The starting design was a 92-residue minibinder, modelled against a fibronectin type III domain-containing protein from Phocaeicola coprophilus.

Target: MIDTRYIKWENKAYTVSSNVSLREIRVFGKGYGKKPEKVQVLHVERDSVDACKCRLIWDPVSNADGYVIRYGISPDKLYNSIQVSNDSARLDFRGLNTDQNYYFSIAAYNENGISQYLENLNKH

Starting design: SDDDRRREITITIYVPSTDEEYIVDIRFRWNDDDDRFRVTSIEVTTDEGTYEAVIPSDPTGETVSYDVYSDDGLLLILYVNPVTGDINIFIQ

Predicted starting complex, target first:
Amino acid sequence: MIDTRYIKWENKAYTVSSNVSLREIRVFGKGYGKKPEKVQVLHVERDSVDACKCRLIWDPVSNADGYVIRYGISPDKLYNSIQVSNDSARLDFRGLNTDQNYYFSIAAYNENGISQYLENLNKH
Amino acid sequence: SDDDRRREITITIYVPSTDEEYIVDIRFRWNDDDDRFRVTSIEVTTDEGTYEAVIPSDPTGETVSYDVYSDDGLLLILYVNPVTGDINIFIQ
Repeated sequence: MIDTRYIKWENKAYTVSSNVSLREIRVFGKGYGKKPEKVQVLHVERDSVDACKCRLIWDPVSNADGYVIRYGISPDKLYNSIQVSNDSARLDFRGLNTDQNYYFSIAAYNENGISQYLENLNKH
Repeated sequence: SDDDRRREITITIYVPSTDEEYIVDIRFRWNDDDDRFRVTSIEVTTDEGTYEAVIPSDPTGETVSYDVYSDDGLLLILYVNPVTGDINIFIQ
């Protein structure tokens, strides 16, 4: 154990022991409030000229602090994620392989937890 | 100084309202090809047992998500960015 610190949250306390550099640890869930409702719609558009780019647009949900987008090459292997703040319902990003179709999902989060992710995904 | 290519983070979480404890152990190894640490294992220990995440073989992004299942279903979701040192843990 190199470094131990106690951090209390309304319904949680935790300690950390680490021998690697850390910037931030956040623990969500088991709060006294409600997590956000699930996002109902995610629109995904691959750029028609540069397929490395895509645009994601969703309907924001109330009580969200932010969103997590997950994506991957199959619906059960969404290993990559992007965290987005609650001040936008849109994300443009670059980094997809041009020869690869992807599946995308999204969940909303707040201090009380993360919503269910979108299901029944289409490839893009 | 240290040539150790392995790293470990242990996060012990206590939830007073339910008297639950989660010990989250994340292990890393330096990956020369990716020029960064990569997660090699995640174990979560509760009163009921120790559970492991499936570690993806080929993640492409900086932040990777990890699902940890217990016998009762999804226990935790972790989002780990070894480049920035950000870790988010969602207890289910």

Every structure and binding outcome described here was predicted, and none was measured.

The binder lay against the target with its strands paired to the target's by backbone hydrogen bonds. Strand 1 ran along target Ala13 to Asn19, strand 5 along target Tyr79 to Ser81, and strand 7 along target Arg23 to Phe28. Binder Tyr79 and Phe90 rested on a largely hydrophobic surface around target Ile114, while binder Glu20 and Asp67 formed salt bridges with target Lys30 and Arg70, respectively. Each mutant was built on the running best, initially this design.

## Mutant 1: F28I

With F28I engineered into the binder, the target was predicted to find it a tighter partner. On strand 2, both phenylalanine and isoleucine only grazed target Val20. The pose shifted, however: binder Arg6 reached target Tyr14, and binder Arg7 left target Asn19 and Val20 for Asn11. The benefit may therefore have been indirect. F28I was carried forward.

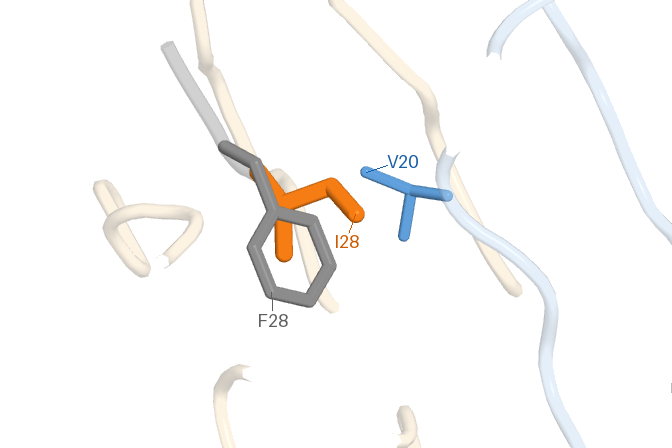
F28I beside target Val20, with the old side chain gray, the new one orange and target residues blue. Each close-up shows one of several predicted models, with close polar atoms joined by dashes; the text follows the consensus of the predictions, so the two can differ.

## Mutant 2: T60E

Computationally, the binder carrying T60E bound unfavorably compared with the running best. This loop position hydrogen-bonded to target Asn80 through its backbone with either residue, so the added charge found no partner. Elsewhere, hydrogen bonds were gained, but binder Arg6 and Glu8 lost their packing against target Tyr14. No clear cause emerged, and Thr60 stayed.

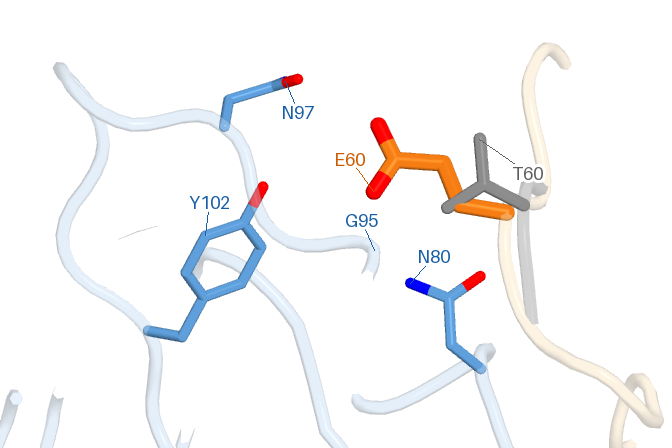
T60E with target Asn80, Gly95, Asn97 and Tyr102.

## Mutant 3: S65A

Mutant S65A had enhanced predicted binding to the target. Alanine kept strand 5's backbone pairing with target Tyr79 and packed against target Arg70, whereas serine had packed against that tyrosine. A small nonpolar group plausibly fitted well beside the arginine. S65A joined F28I in the running best.

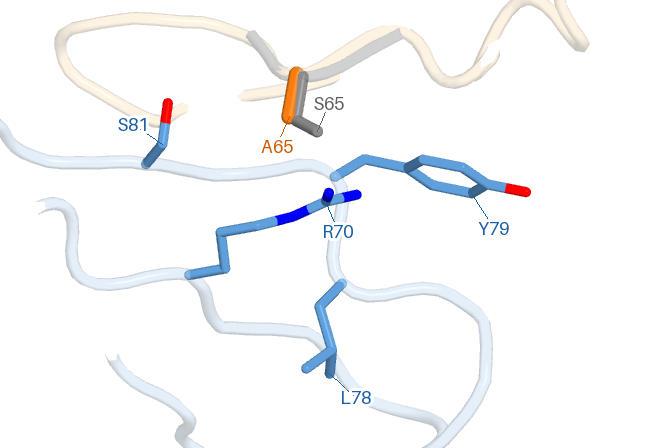
S65A among target Arg70, Leu78, Tyr79 and Ser81.

## Mutant 4: G85F

The sequence containing G85F was predicted to bind the target far more loosely. Glycine on strand 7 had only brushed target Ser21 to Glu24. Phenylalanine packed against target Val20 and Leu22, but binder Ile9 lost its contact with that leucine, and binder Thr63 lost hydrogen bonds to target Ser81. The ring may have displaced existing packing, and it was dropped.

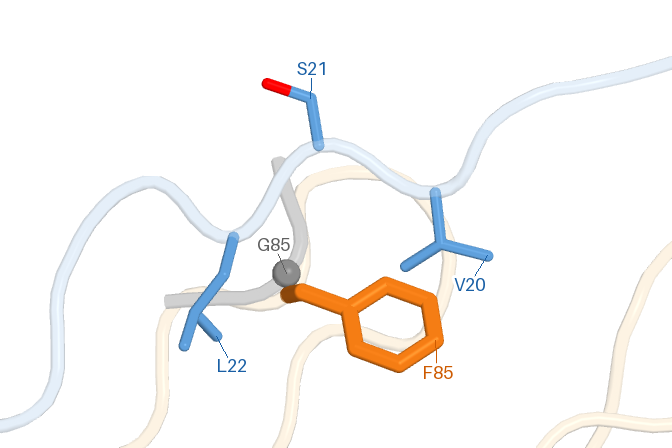
G85F beside target Val20, Ser21 and Leu22.

## Mutant 5: T10G/F37V

With T10G/F37V built in, the binder was expected to be a far looser partner. Binder Thr10 on strand 1 had paired with the backbone of target Glu10, and binder Phe37, in a loop, had rested on target Val20. The mutant could not be placed reliably on the target. Glycine may have loosened the strand, or valine removed useful bulk, but their effects could not be separated. Neither was kept.

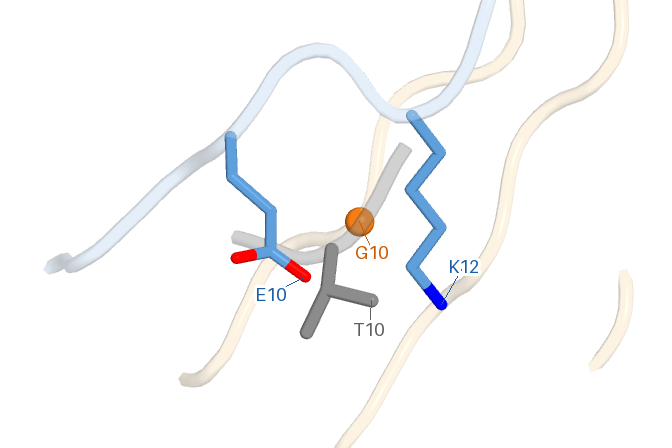
T10G with target Glu10 and Lys12.

## Mutant 6: Y22M

Computationally, the Y22M binder compared very unfavorably with the running best. Tyrosine on strand 2 had scarcely reached target Lys30, and methionine made no consistent target contact. Binder Glu20 also lost its salt bridge to that lysine, suggesting that the ring had supported its neighbors. Tyr22 was retained.

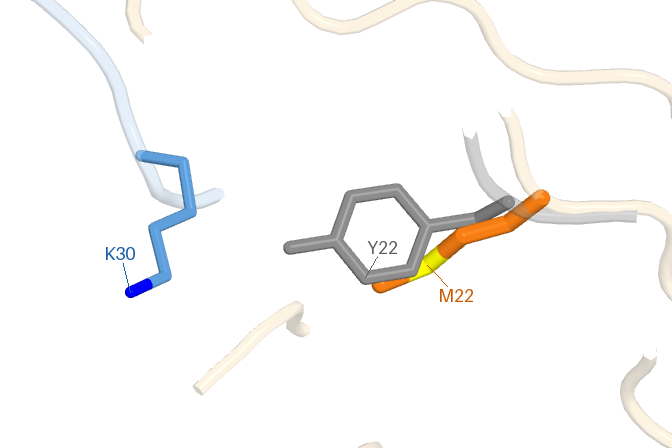
Y22M near target Lys30.

## Mutant 7: T10I

Mutant T10I showed greatly diminished binding in the prediction. Isoleucine preserved the backbone pairing with target Glu10 and added packing against target Lys12, so the local contacts did not explain the drop. Farther away, binder Thr63 lost hydrogen bonds to target Ser81. The replacement was discarded.

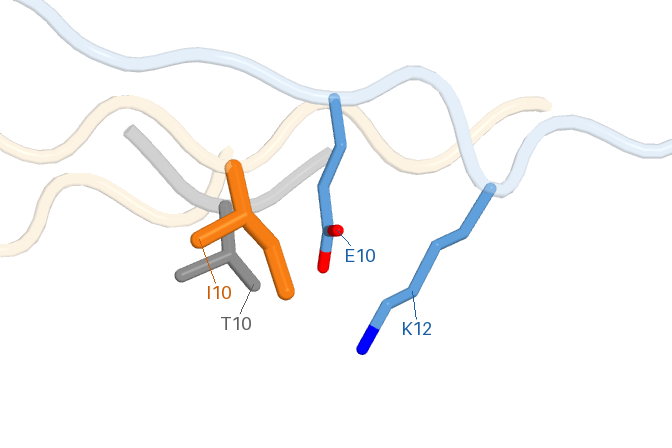
T10I beside target Glu10 and Lys12.

## Mutant 8: R7K/V15E

The sequence containing R7K/V15E bound the target more loosely in the model. On strand 1, binder Arg7 had grazed target Lys12, whereas lysine hydrogen-bonded to the backbone of target Val20. Binder Val15 had packed against target Lys30, whereas glutamate formed a salt bridge with target Arg5. Binder Glu20's bridge to Lys30 also vanished. Releasing that lysine may have outweighed the gains, though neither replacement was tested alone. Both were dropped.

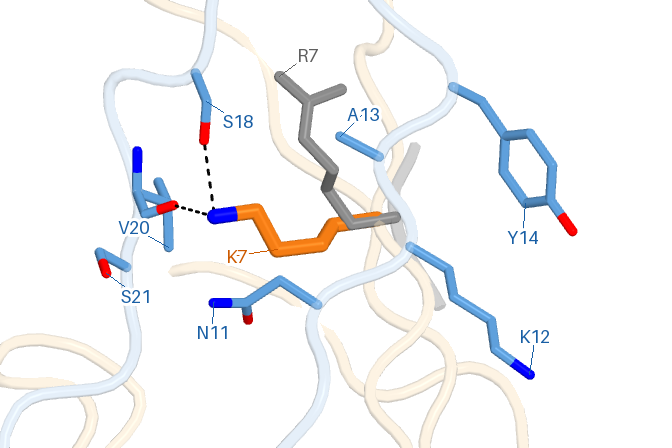
R7K with target residues including Lys12, Tyr14 and Val20.

## Mutant 9: I9V/E20Y

With I9V/E20Y introduced, the target was predicted to find the binder a looser partner. Valine on strand 1 kept isoleucine's contact with target Leu22 and added target Trp9. Tyrosine on strand 2 gave up glutamate's salt bridge to target Lys30 and found no stable substitute. The lost charge pair was a plausible cause, but the valine could have contributed. Neither went forward.

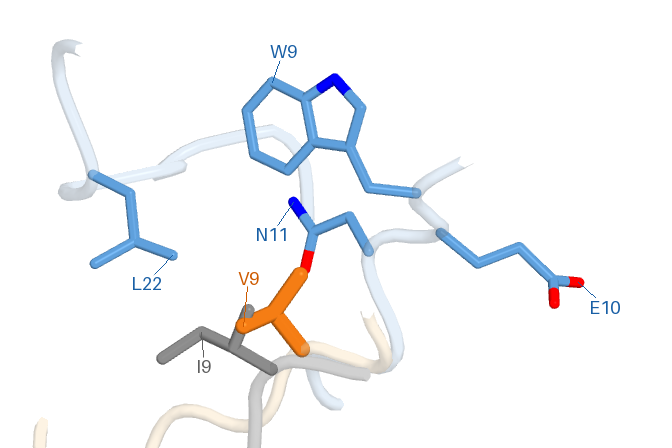
I9V among target Trp9, Glu10, Asn11 and Leu22.

## Mutant 10: P56Y

Computationally, the binder carrying P56Y bound much less favorably than the running best. Both residues leaned on target Tyr79, so that contact explained little. Proline restricts the backbone and may have held this binder loop in shape. The binder's own Tyr79 also lost its packing against target Arg70. Pro56 stayed.

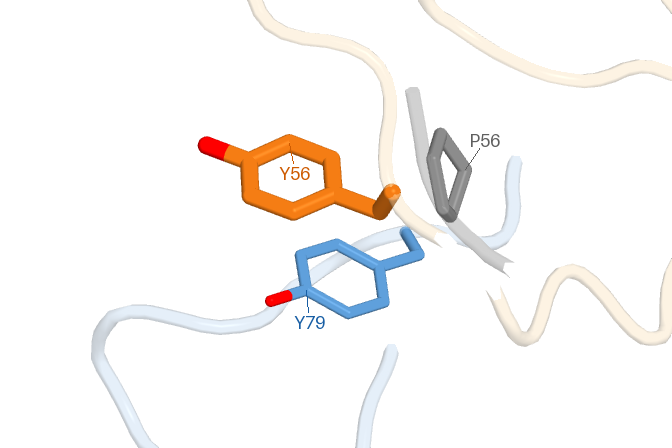
P56Y against target Tyr79.

## Mutant 11: F90E

Mutant F90E had sharply diminished predicted binding. Phenylalanine on strand 7 had nestled among target Phe28, Tyr109, Gly113 and Ile114. Glutamate still touched Phe28 and Ile114, hydrogen-bonding to the latter's backbone, but lost the others, and the pose shifted. A carboxylate probably suited this hydrophobic patch poorly, and it was not kept.

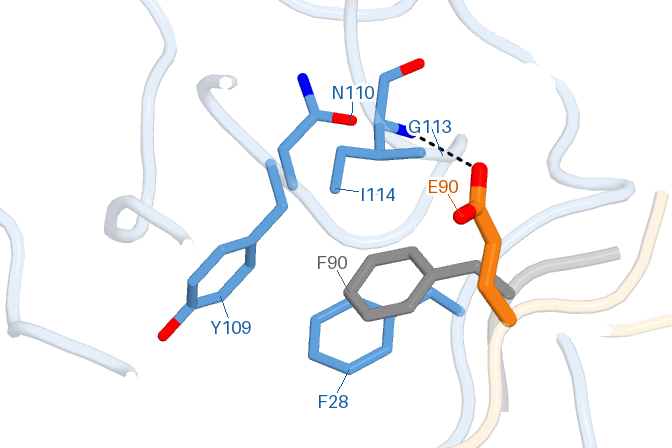
F90E with target Phe28, Tyr109, Gly113 and Ile114.

## Mutant 12: F90Y

The sequence containing F90Y was computed to bind far more loosely. Tyrosine packed against the same target residues as phenylalanine, leaving no obvious local explanation. Its hydroxyl may have been hard to accommodate, and binder Thr63 again lost hydrogen bonds to target Ser81. Phe90 remained.

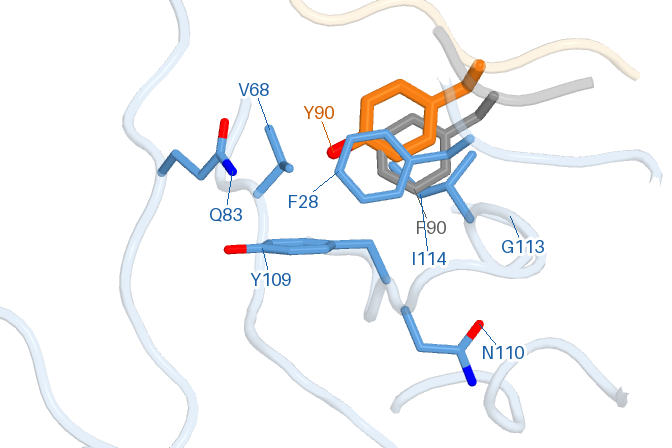
F90Y with target residues including Phe28, Gln83, Tyr109 and Ile114.

## Mutant 13: Y79F/N88T

With Y79F/N88T engineered in, the binder was predicted to be a tighter partner. On strand 6, phenylalanine gave up tyrosine's hydrogen bond to target Tyr117 but kept its packing against target Val68, Arg70, Ser81 and Ile114. On strand 7, threonine kept asparagine's contact with target Phe28 and traded a hydrogen bond to target Gln83 for hydrogen bonding and packing with target Arg26. Threonine's preference for strands may have helped, but neither replacement could be credited alone. Both entered the running best.

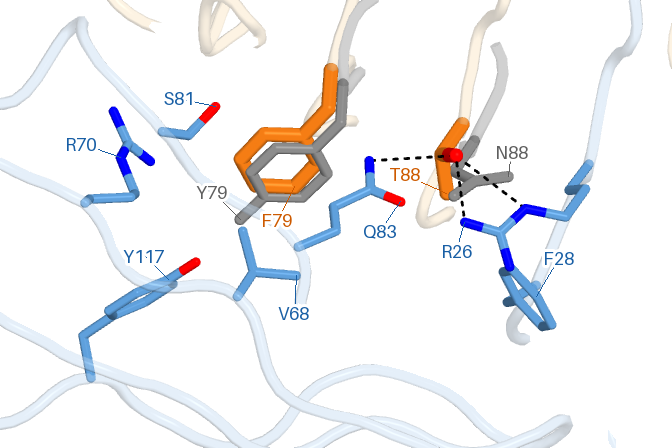
Y79F/N88T with target Arg26, Phe28, Val68, Arg70, Ser81, Gln83 and Tyr117.

## Mutant 14: E8R/T12E

Computationally, the binder carrying E8R/T12E bound comparably to the running best. Binder position 8 went from grazing target Asn19 to backbone pairing with target Lys12. Position 12 switched its pairing from target Thr15 to Lys8, bringing the glutamate near the like charge of target Glu10. Strand 1 apparently found another alignment with no net advantage, and the running best stood.

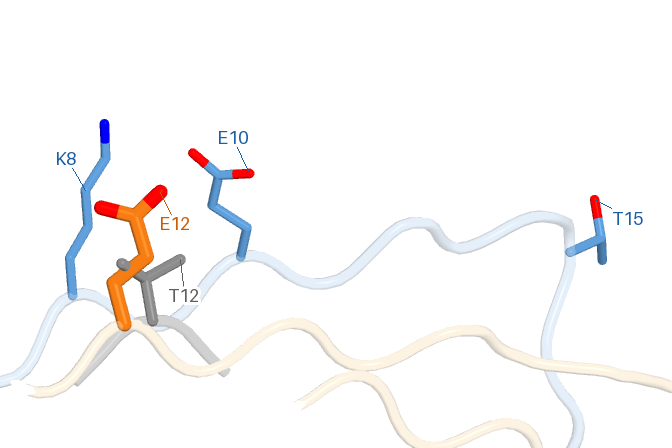
T12E with target Lys8, Glu10 and Thr15.

## Mutant 15: T10I/G85F

Mutant T10I/G85F had diminished predicted binding. Binder Thr10 had by now paired with the backbone of target Ser17, whereas isoleucine paired with target Glu10 and touched Lys12. Phenylalanine, like glycine, merely skimmed target Arg23 and Glu24. Binder Thr63 lost hydrogen bonds to target Ser81, as it had with each replacement separately, which may have contributed. The pair was dropped.

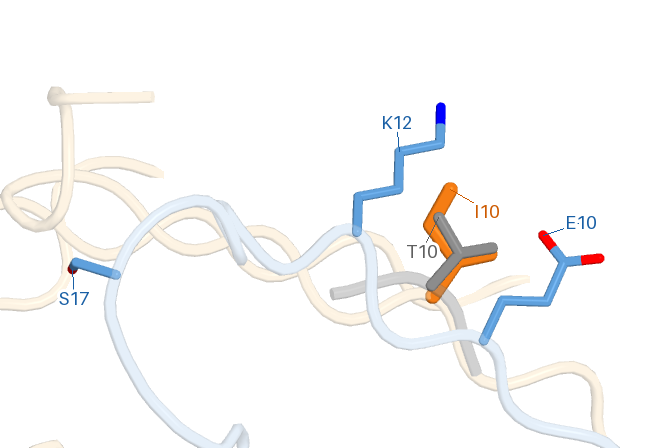
T10I with target Glu10, Lys12 and Ser17.

## Mutant 16: A65E/T88N

The sequence containing A65E/T88N was predicted to bind the target far more loosely. Where alanine had packed against target Arg70, glutamate formed a salt bridge and also hydrogen-bonded to target Tyr117. Asparagine traded threonine's hydrogen bond with target Arg26 for one with Gln83, and binder Thr63 lost hydrogen bonds to target Ser81. The longer glutamate may have disturbed strand 5, but the reversion could also have mattered. Neither was adopted.

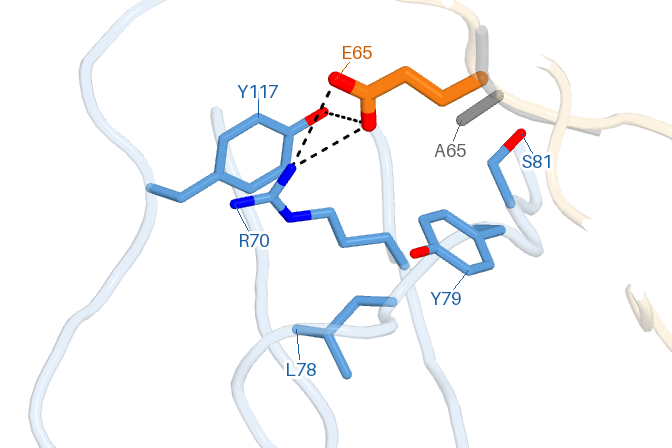
A65E among target Arg70, Leu78, Tyr79, Ser81 and Tyr117.

## The final design and the target's preferences

The best design overall was mutant 13, carrying F28I/S65A/Y79F/N88T. Its predicted binding was far better than the starting design's, and its interface was modelled with confidence.

Final design: SDDDRRREITITIYVPSTDEEYIVDIRIRWNDDDDRFRVTSIEVTTDEGTYEAVIPSDPTGETVAYDVYSDDGLLLILFVNPVTGDITIFIQ

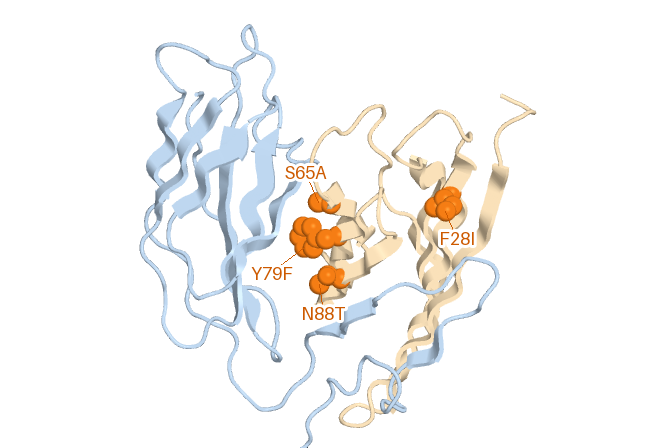
The final complex, with the target pale blue, the binder pale orange and side chains that differ from the start as orange spheres.

The predictions favored a binder that paired strands 1, 5 and 7 with the target's backbone, although strand 1's alignment varied between models. At binder position 90 they favored phenylalanine against target Phe28, Tyr109, Gly113 and Ile114, and at 65 a small alanine beside target Arg70. Phenylalanine at 79 and threonine at 88 were favored as a pair. The best design also engaged target Lys30 through binder Val15 and Glu20, target Arg70 through Asp67, and target Ser81 through Thr63, which lost hydrogen bonds in many poorer mutants. Binder Ile28 and Tyr22 mattered despite little direct contact.

The predictions disfavored glutamate or even tyrosine at binder position 90, glutamate at 60, isoleucine at 10, and aromatic rings in place of Pro56 or Gly85. They also counseled against trusting a new salt bridge or extra packing when established contacts elsewhere were lost in exchange.